The target is a ChrR-like cupin domain-containing protein from unclassified Armatimonadota.

Target sequence, possibly one domain of the protein: MDDSATAMELWDFSEQAWSPSPTEAPGCFSKHFRRADGFKVVLVRLDAGAEYPAFVVPNGADYYVVDGRASLNGTVLSAGSYARVPSGGTAHARSDAGCVVLCLYPPAGYRHLRGGTQ

Starting nanobody (VHH), numbered sequentially along the chain: QVQLVESGGGSVQAGGSLRLSCAASGKTQGIFYMGWFRQAPGKEREGVAALDTADGTTYYADSVKGRFTVSLDNAKNTVYLQMNSLKPEDTALYYCAAKLNDFKDVLRVKYYNYWGQGTQVTVSA

Folding the sequences together gives this model.
């Protein structure tokens, strides 16, 4: 029985093309969805040996490793791992073997340490 | 997953005005930016204007600033490009495009995921 007065938001990342990273870092790709409440859902792919430049998450971020292995802030995370970077923290990711990571950012999003803005 | 349909192209003499429309349909909640691009014969496609669908912030190529205005009708999921003071060098096939990411370089063709078929704008001297 559907008791909801609020519709479920659905997004199929498999139908979205990968976008290459604007950071010039080779092997970094992402897919994006912006929820109605302003949260950003980002699926990140790091090819083997790739490194994503560090960035600030003003209101924090949640990460879930969907596939492969990621090093996040020096900690190696395998598929099934969850990590949270607190508000005002930084995130720096790399992957020796490649990975796919689901990222959740509150409305302030993220900001590259060299002052990039959205 | 997103369909874009442009309209409003045509022929006009220099100094004239045209308004282009782009109706978006499908899974439009995934769109971060709507952009207008153009391609003249023998040239590469270039960014003209873009609009952030969340807060209405607009962006323009230097060559069109002050002459072109991009706007959004959220109720109709339609983006407009008002083109004033048209010049012969504005002659091109104009494309509407949808950007499904929040990368800051909003006039770069590379980052747009879905494209319309284009509408021709011809400006006579």
């Amino acid at each position: 029985m559907d008791d909801s007065a609020t519709a479920m938001e659905l997004w199929d990342f498999s139908e979205q093309a990968w976008s290459p990273s604007p950071t010039e870092a080779p092997g970094c790709f992402s897919k994006h969805f912006r929820r109605a409440d302003g949260f950003k859902v980002v699926l990140v792919r790091l090819d083997a040996g790739a490194e994503y430049p560090a960035f600030v998450v003003p209101n924090g971020a949640d990460y879930y490793v969907v596939d492969g292995r990621a090093s996040l802030n020096g900690t190696v995370l395998s598929a099934g791992s969850y990590a949270r970077v607190p508000s005002g923290g930084t995130a720096h990711a790399r992957s020796d073997a490649g990975c796919v990571v689901l990222c959740l950012y509150p409305p302030a999003g993220y900001r590259h340490l060299r002052g990039g803005t959205q | 997953q997103v369909q874009l349909v442009e309209s409003g192209g045509g022929s006009v003499q220099a100094g004239g005005s045209l308004r282009l429309s782009c109706a978006a349909s499908g899974k439009t909640q995934g769109i971060f930016y709507m952009g207008w691009f153009r391609q003249a014969p023998g040239k590469e496609r270039e960014g003209v204007a873009a609009l952030d669908t969340a807060d209405g912030t607009t962006y323009y190529a230097d060559s069109v600033k002050g002459r072109f205005t991009v706007s959004l009708d959220n109720a109709k999921n339609t983006v407009y490009l008002q083109m004033n003071s048209l010049k012969p060098e504005d002659t091109a096939l104009y494309y509407c495009a949808a950007k499904l990411n929040d990368f800051k370089d909003v006039l770069r063709v590379k980052y747009y995921n879905y494209w319309g078929q284009g509408t021709q704008v011809t400006v006579s001297a």

All structures and binding effects described here are computed predictions, not measurements.

Step 1 combines F32Q in the binder's CDR1 with N113W in CDR3, and the variant ranks lower than the starting design. One change trades an aromatic ring for a polar amide, and the other does the reverse. Neither design is placed reliably on the target, so no contacts are available to explain the drop.

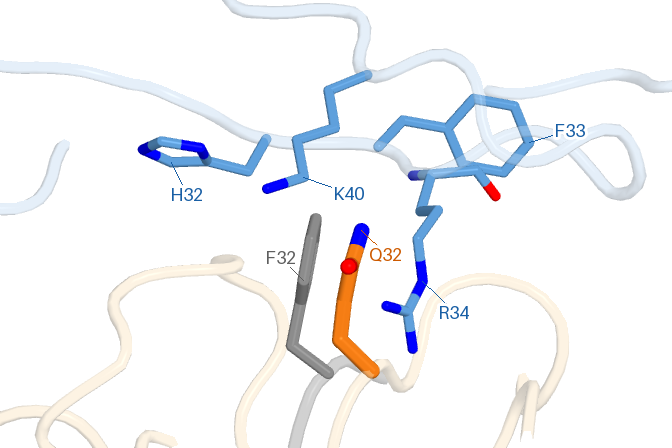
Close-up of F32Q with target H32, F33, R34 and K40; in the close-ups, the old side chain is gray, the new one orange and the target's residues blue. These views use one predicted model apiece and draw its polar contacts as dashes; the description keeps to bonds found in a majority of the models.

Step 2 makes Y33H in CDR1 and Y111L in CDR3, leaving the predicted affinity about the same. Both tyrosines give way to smaller side chains, but the binding mode remains uncertain, so this says little about what either position needs. The starting design stays the running best.

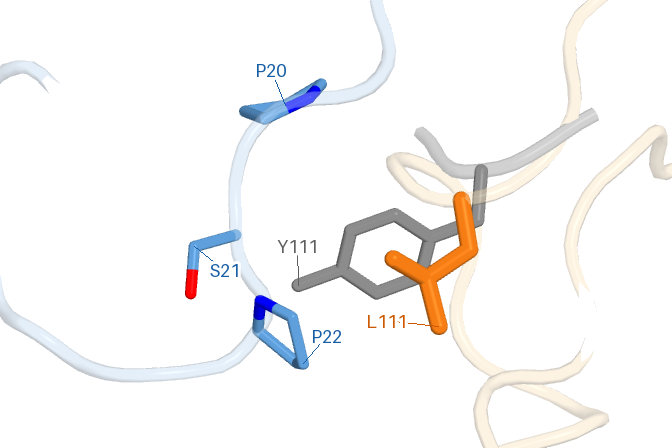
Y111L shown with target P20, S21 and P22.

In step 3, L100V and K110V, both in CDR3, rank lower. They introduce two short, branched side chains and remove a positive charge. With no dependable pose before or after, the cause is unclear, and the pair is dropped.

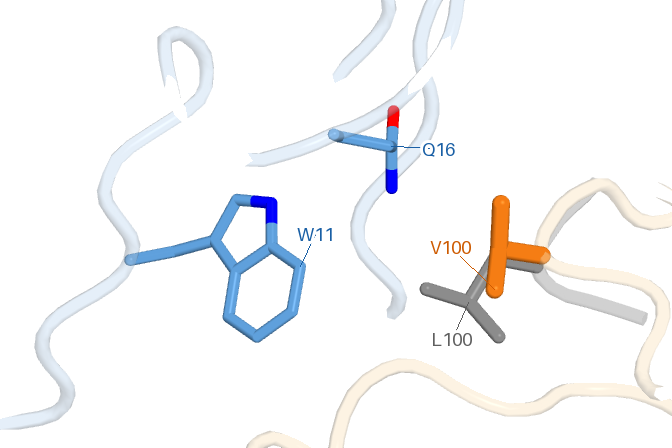
L100V shown with target W11 and Q16.

Step 4 tests G30W in CDR1, and predicted affinity is lower. Replacing glycine with tryptophan adds a large aromatic surface and restricts the backbone, yet the binder still finds no well-defined position on the target. The starting design is retained.

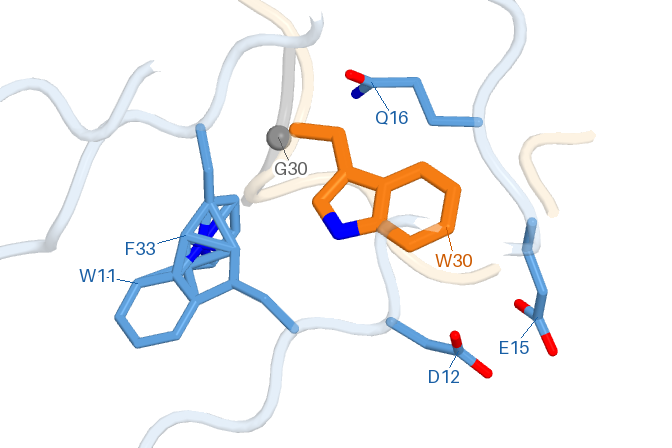
G30W shown with target W11, D12, E15, Q16 and F33.

Step 5 pairs Q29R with G30W in CDR1. The variant ranks far higher and becomes the running best, and a defined pose now appears. Binder R29 hydrogen-bonds to the backbone of target L10 and lies against target W11. Binder W30 packs against target W11, D12, F13, E15, Q16, H32 and F33, and hydrogen-bonds to E15. Arginine suits a backbone carbonyl and an aromatic neighbor, while tryptophan's broad ring can span a patch that mixes aromatic and polar groups. Since G30W alone ranks lower, the tryptophan appears to need the arginine beside it. Q29R is not tested alone.

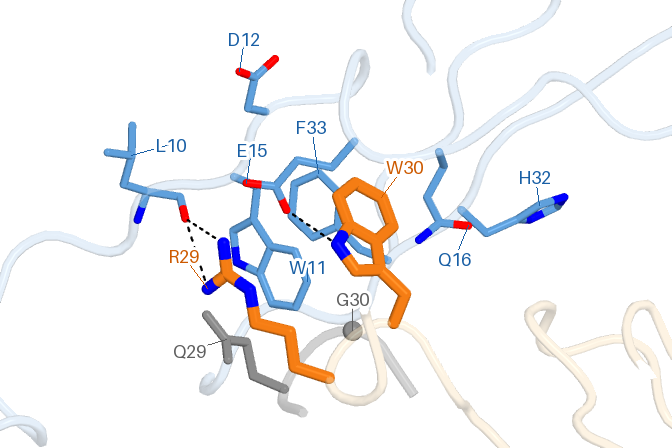
G30W and Q29R shown with target L10, W11, D12, E15, Q16, H32 and F33.

In step 6, D52I in CDR2 gives a far lower predicted affinity and is discarded. Binder D52 forms a salt bridge with R34, on a strand of the target. Isoleucine offers that arginine neither a countercharge nor a hydrogen-bond acceptor, and the pose becomes uncertain. The charge pair probably helps hold the binder in place.

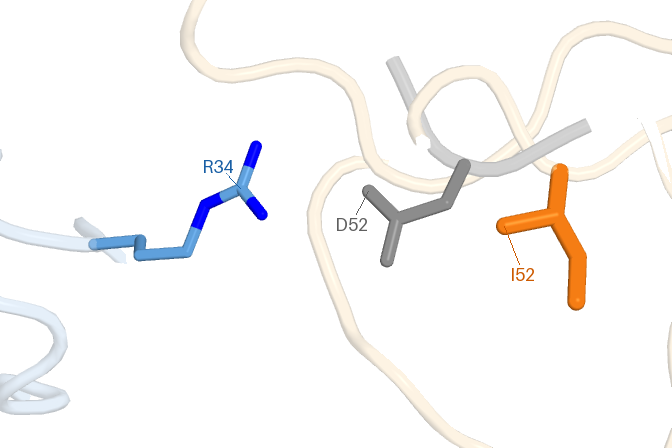
D52I shown with target R34.

Step 7 introduces R29I in CDR1, which ranks far lower. The arginine both hydrogen-bonds to the backbone of target L10 and packs against target W11, whereas the isoleucine variant has no reliable pose. Neither isoleucine here nor glutamine in step 4 supports a defined interface alongside W30, which suggests that arginine's reach and charged, hydrogen-bonding tip both matter. R29 stays.

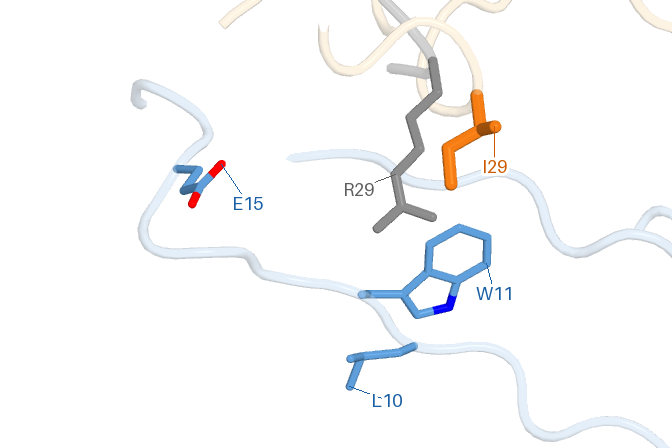
R29I shown with target L10, W11 and E15.

With D102T and F103L in CDR3, step 8 also ranks far lower. In the running best, binder D102 rests against target K40, and binder F103 against target P22, T23, Y110 and H112. The variant cannot be placed with confidence. Removing a negative charge beside a lysine is a plausible cause, but the aromatic ring is lost at the same time and the two effects cannot be separated. Neither change is kept.

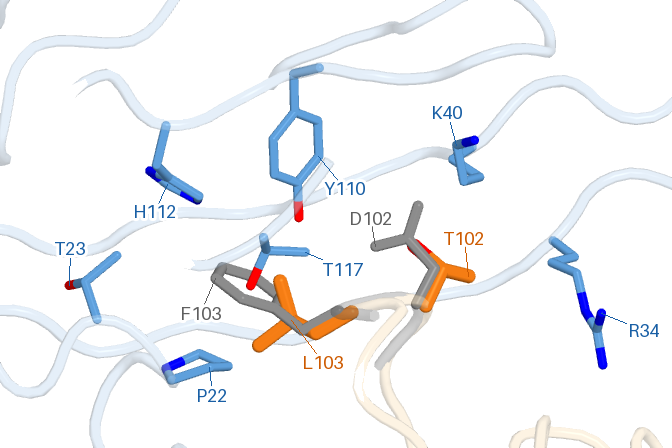
F103L and D102T, with the variant laid onto the earlier design's pose, shown with target P22, T23, R34, K40, Y110 and H112.

Step 9 changes the same CDR3 aspartate on its own, as D102I, and predicted affinity is far lower. Where the aspartate touches only target K40, isoleucine packs against target H32, K40, V42 and Y105, and its backbone hydrogen-bonds to H32. Elsewhere, binder K27 loses its contact with target E15. The wider packing does not account for the result. A reasonable inference, consistent with the threonine variant, is that a negative charge near target K40 is worth more than added hydrophobic contact. D102 is retained.

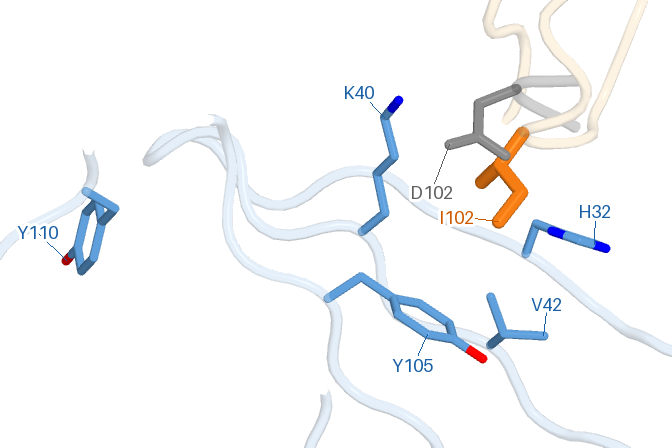
D102I shown with target H32, K40, V42, Y105 and Y110.

Step 10 combines K27T in CDR1 with Y111T in CDR3, and the result ranks lower. Binder K27 lies against target E15 and binder Y111 against target P22, but neither threonine keeps a consistent contact, and the binder adopts a different pose. Aromatic rings pack well on proline, so losing the tyrosine may matter, although the shifted pose and the paired change prevent a firm assignment. The running best is unchanged.

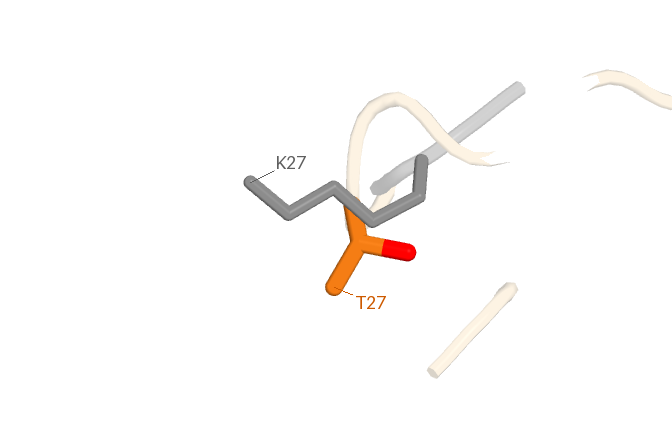
K27T, with the old binder laid onto the new pose and no target residue close enough to be drawn.

In step 11, R108Y in CDR3 ranks higher and is carried forward. The arginine has no persistent contact with the target, while the tyrosine hydrogen-bonds to E24 in a target loop. Arginine might seem the natural partner for a glutamate, but the stiffer tyrosine apparently presents its hydroxyl at a more suitable position.

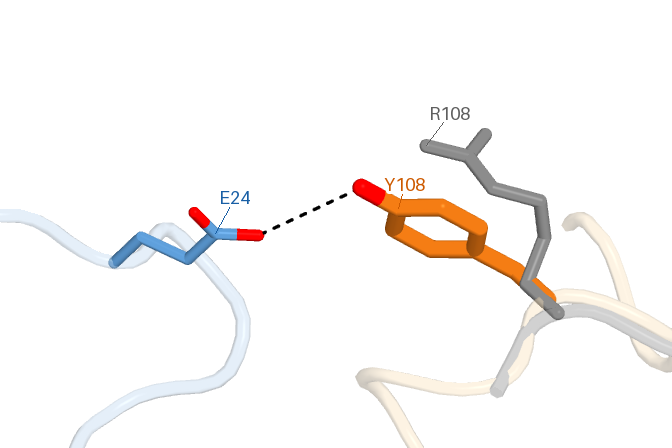
R108Y shown with target E24.

Step 12 makes F103S and Y111F in CDR3. Predicted affinity is higher, and this variant becomes the running best. Binder F103, which at this stage packs against target P22, T23 and Q118, gives way to a serine that touches only P22. Binder F111 keeps the tyrosine's contact with target P22 and adds one with E24. A large ring is evidently dispensable at 103 in this setting, and so is the hydroxyl at 111. The loops may fit together more comfortably, but the gain belongs to the pair.

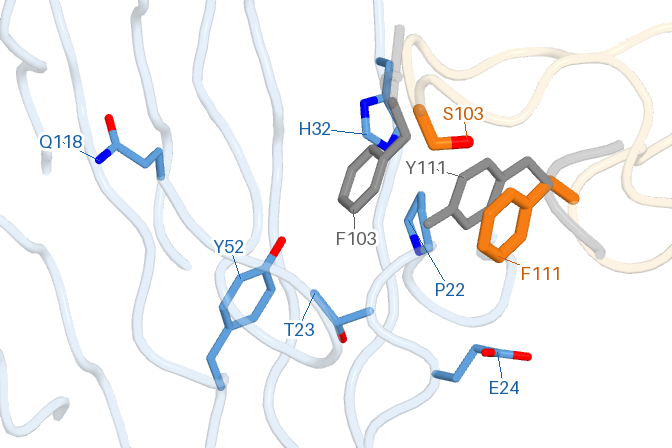
F103S and Y111F shown with target P22, T23, E24, H32, Y52 and Q118.

F32E in CDR1 and K110R in CDR3 make up step 13, which ranks far lower and is set aside. Binder F32 packs along target H32, F33 and R34, with a backbone hydrogen bond to R34, while binder K110 only grazes target E24. After the changes, the pose is no longer well defined. K110R preserves the charge at a marginal contact, so placing a carboxylate against target F33 seems the likelier problem, though it is not tested separately.

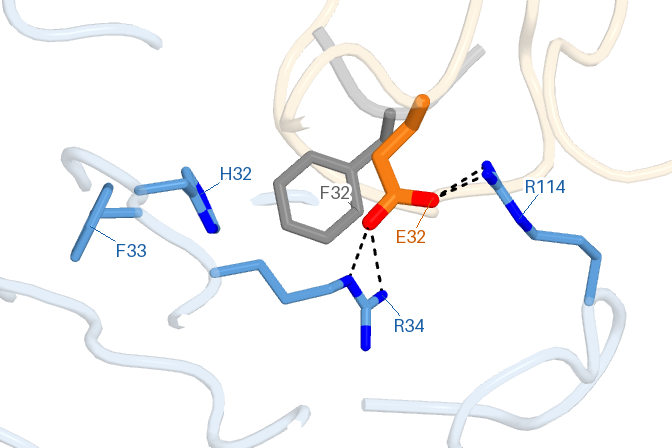
F32E shown with target H32, F33, R34 and R114.

Step 14 restores the starting CDR1 residues through R29Q and W30G, and predicted affinity is far lower. Binder Q29 loses the hydrogen bond to the backbone of target L10 and only brushes target L10, W11 and F33. Binder G30 retains a faint contact with W11 in place of tryptophan's broad packing and its hydrogen bond to target E15. New contacts form between binder K27 and target W11, binder F32 and target K40, and binder D102 and target Y110, the last a hydrogen bond. These apparently cannot compensate, even with the revised CDR3, and R29 and W30 remain.

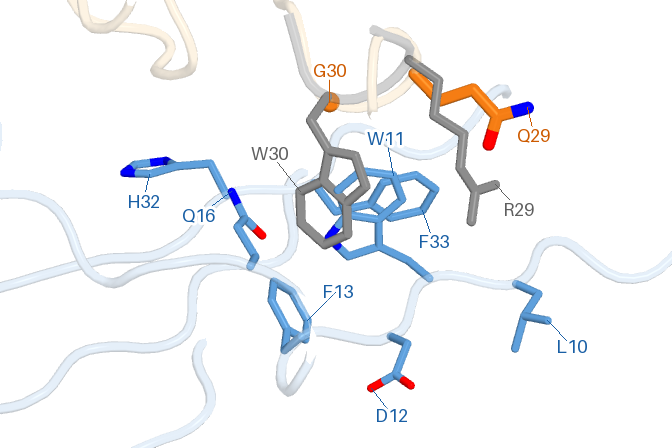
W30G and R29Q shown with target L10, W11, D12, F13, Q16, H32 and F33.

Step 15 introduces K27S and F32I, both in CDR1. The variant ranks higher and takes over as the running best. Binder S27 gives up the lysine's contact with target E15 and just reaches Q16. Binder I32 packs only against target F33, losing the phenylalanine's contacts with target H32 and R34, including the backbone hydrogen bond. The hydrogen bonds from binder W30 to target E15 and from binder N113 to target S19 also disappear. However, binder D102 gains a salt bridge with target R34 and backbone hydrogen bonds to target H32 and K40. The smaller side chains may let CDR3 settle against the target's strands, although neither change can be credited alone.

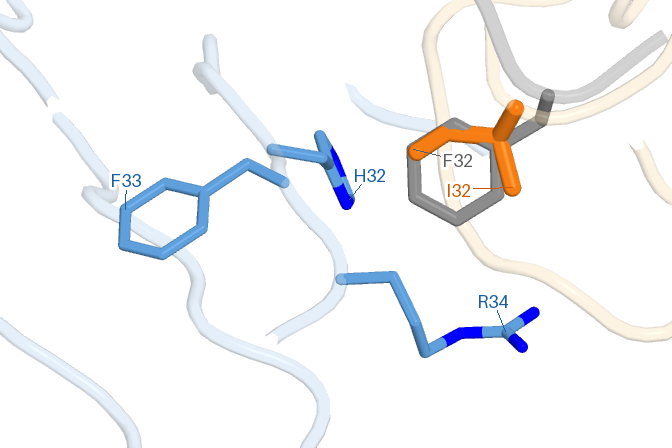
F32I shown with target H32, F33 and R34.

In step 16, N101H in CDR3 ranks far lower and is not kept. Like the asparagine, histidine packs against target P22 and H32, and it adds a hydrogen bond to target S19. Binder W30 also regains its hydrogen bond to target E15. Against this, binder A54 loses contact with target R34, and binder D102 loses its backbone hydrogen bond to target K40. The bulkier ring may displace the neighboring residues, though these few differences do not fully explain so large a drop.

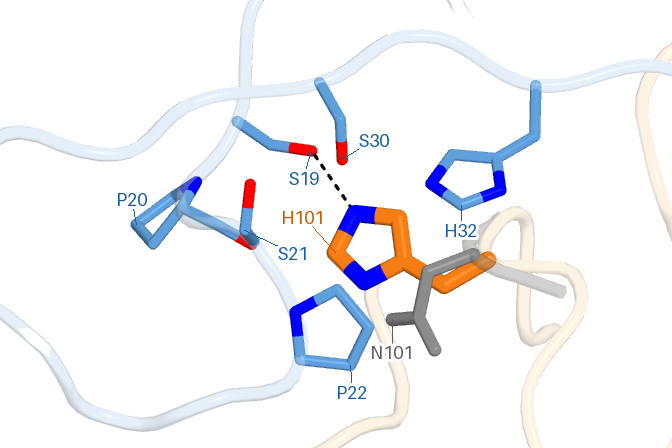
N101H shown with target S19, P20, S21, P22, S30 and H32.

The overall best is the design from step 15, which carries K27S, Q29R, G30W, F32I, F103S, R108Y and Y111F. It ranks far higher than the starting design, and its interface is modelled with confidence.

Final sequence: QVQLVESGGGSVQAGGSLRLSCAASGSTRWIIYMGWFRQAPGKEREGVAALDTADGTTYYADSVKGRFTVSLDNAKNTVYLQMNSLKPEDTALYYCAAKLNDSKDVLYVKFYNYWGQGTQVTVSA

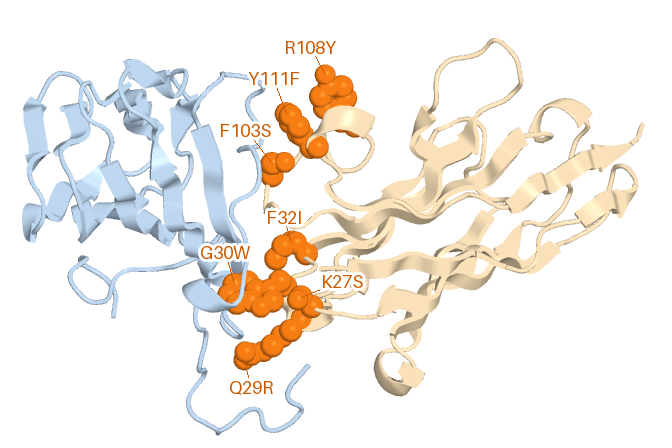
The whole final complex, with the target in pale blue, the binder in pale orange and the side chains that differ from the start as orange spheres.

The predictions favor a binder that engages three neighboring parts of this target. Around target L10 to Q16, H32 and F33, they favor arginine at binder position 29, bonding to the L10 backbone and lying on W11, together with tryptophan at 30 for broad packing. A compact hydrophobic side chain at binder 32 is enough to meet target F33. At the basic patch formed by target R34 and K40, they favor aspartates at binder 52 and 102, both paired with R34 in the final model, where binder A54 also packs against that arginine. Along the target's P22 to E24 loop, they favor a modest asparagine at binder 101, a tyrosine at 108 to hydrogen-bond with E24, and an aromatic ring at 111 against P22 and T23. Serine suffices at binder 27 and 103 in the combinations tested.

The predictions disfavor tryptophan at binder 30 without arginine at 29, hydrophobic replacements for either aspartate, and histidine at 101. With less certainty, because the changes come in pairs, they also disfavor a polar or charged residue at binder 32 and threonine at 111. Extra contacts are a poor guide by themselves, since both D102I and N101H add some and still have far lower predicted affinity.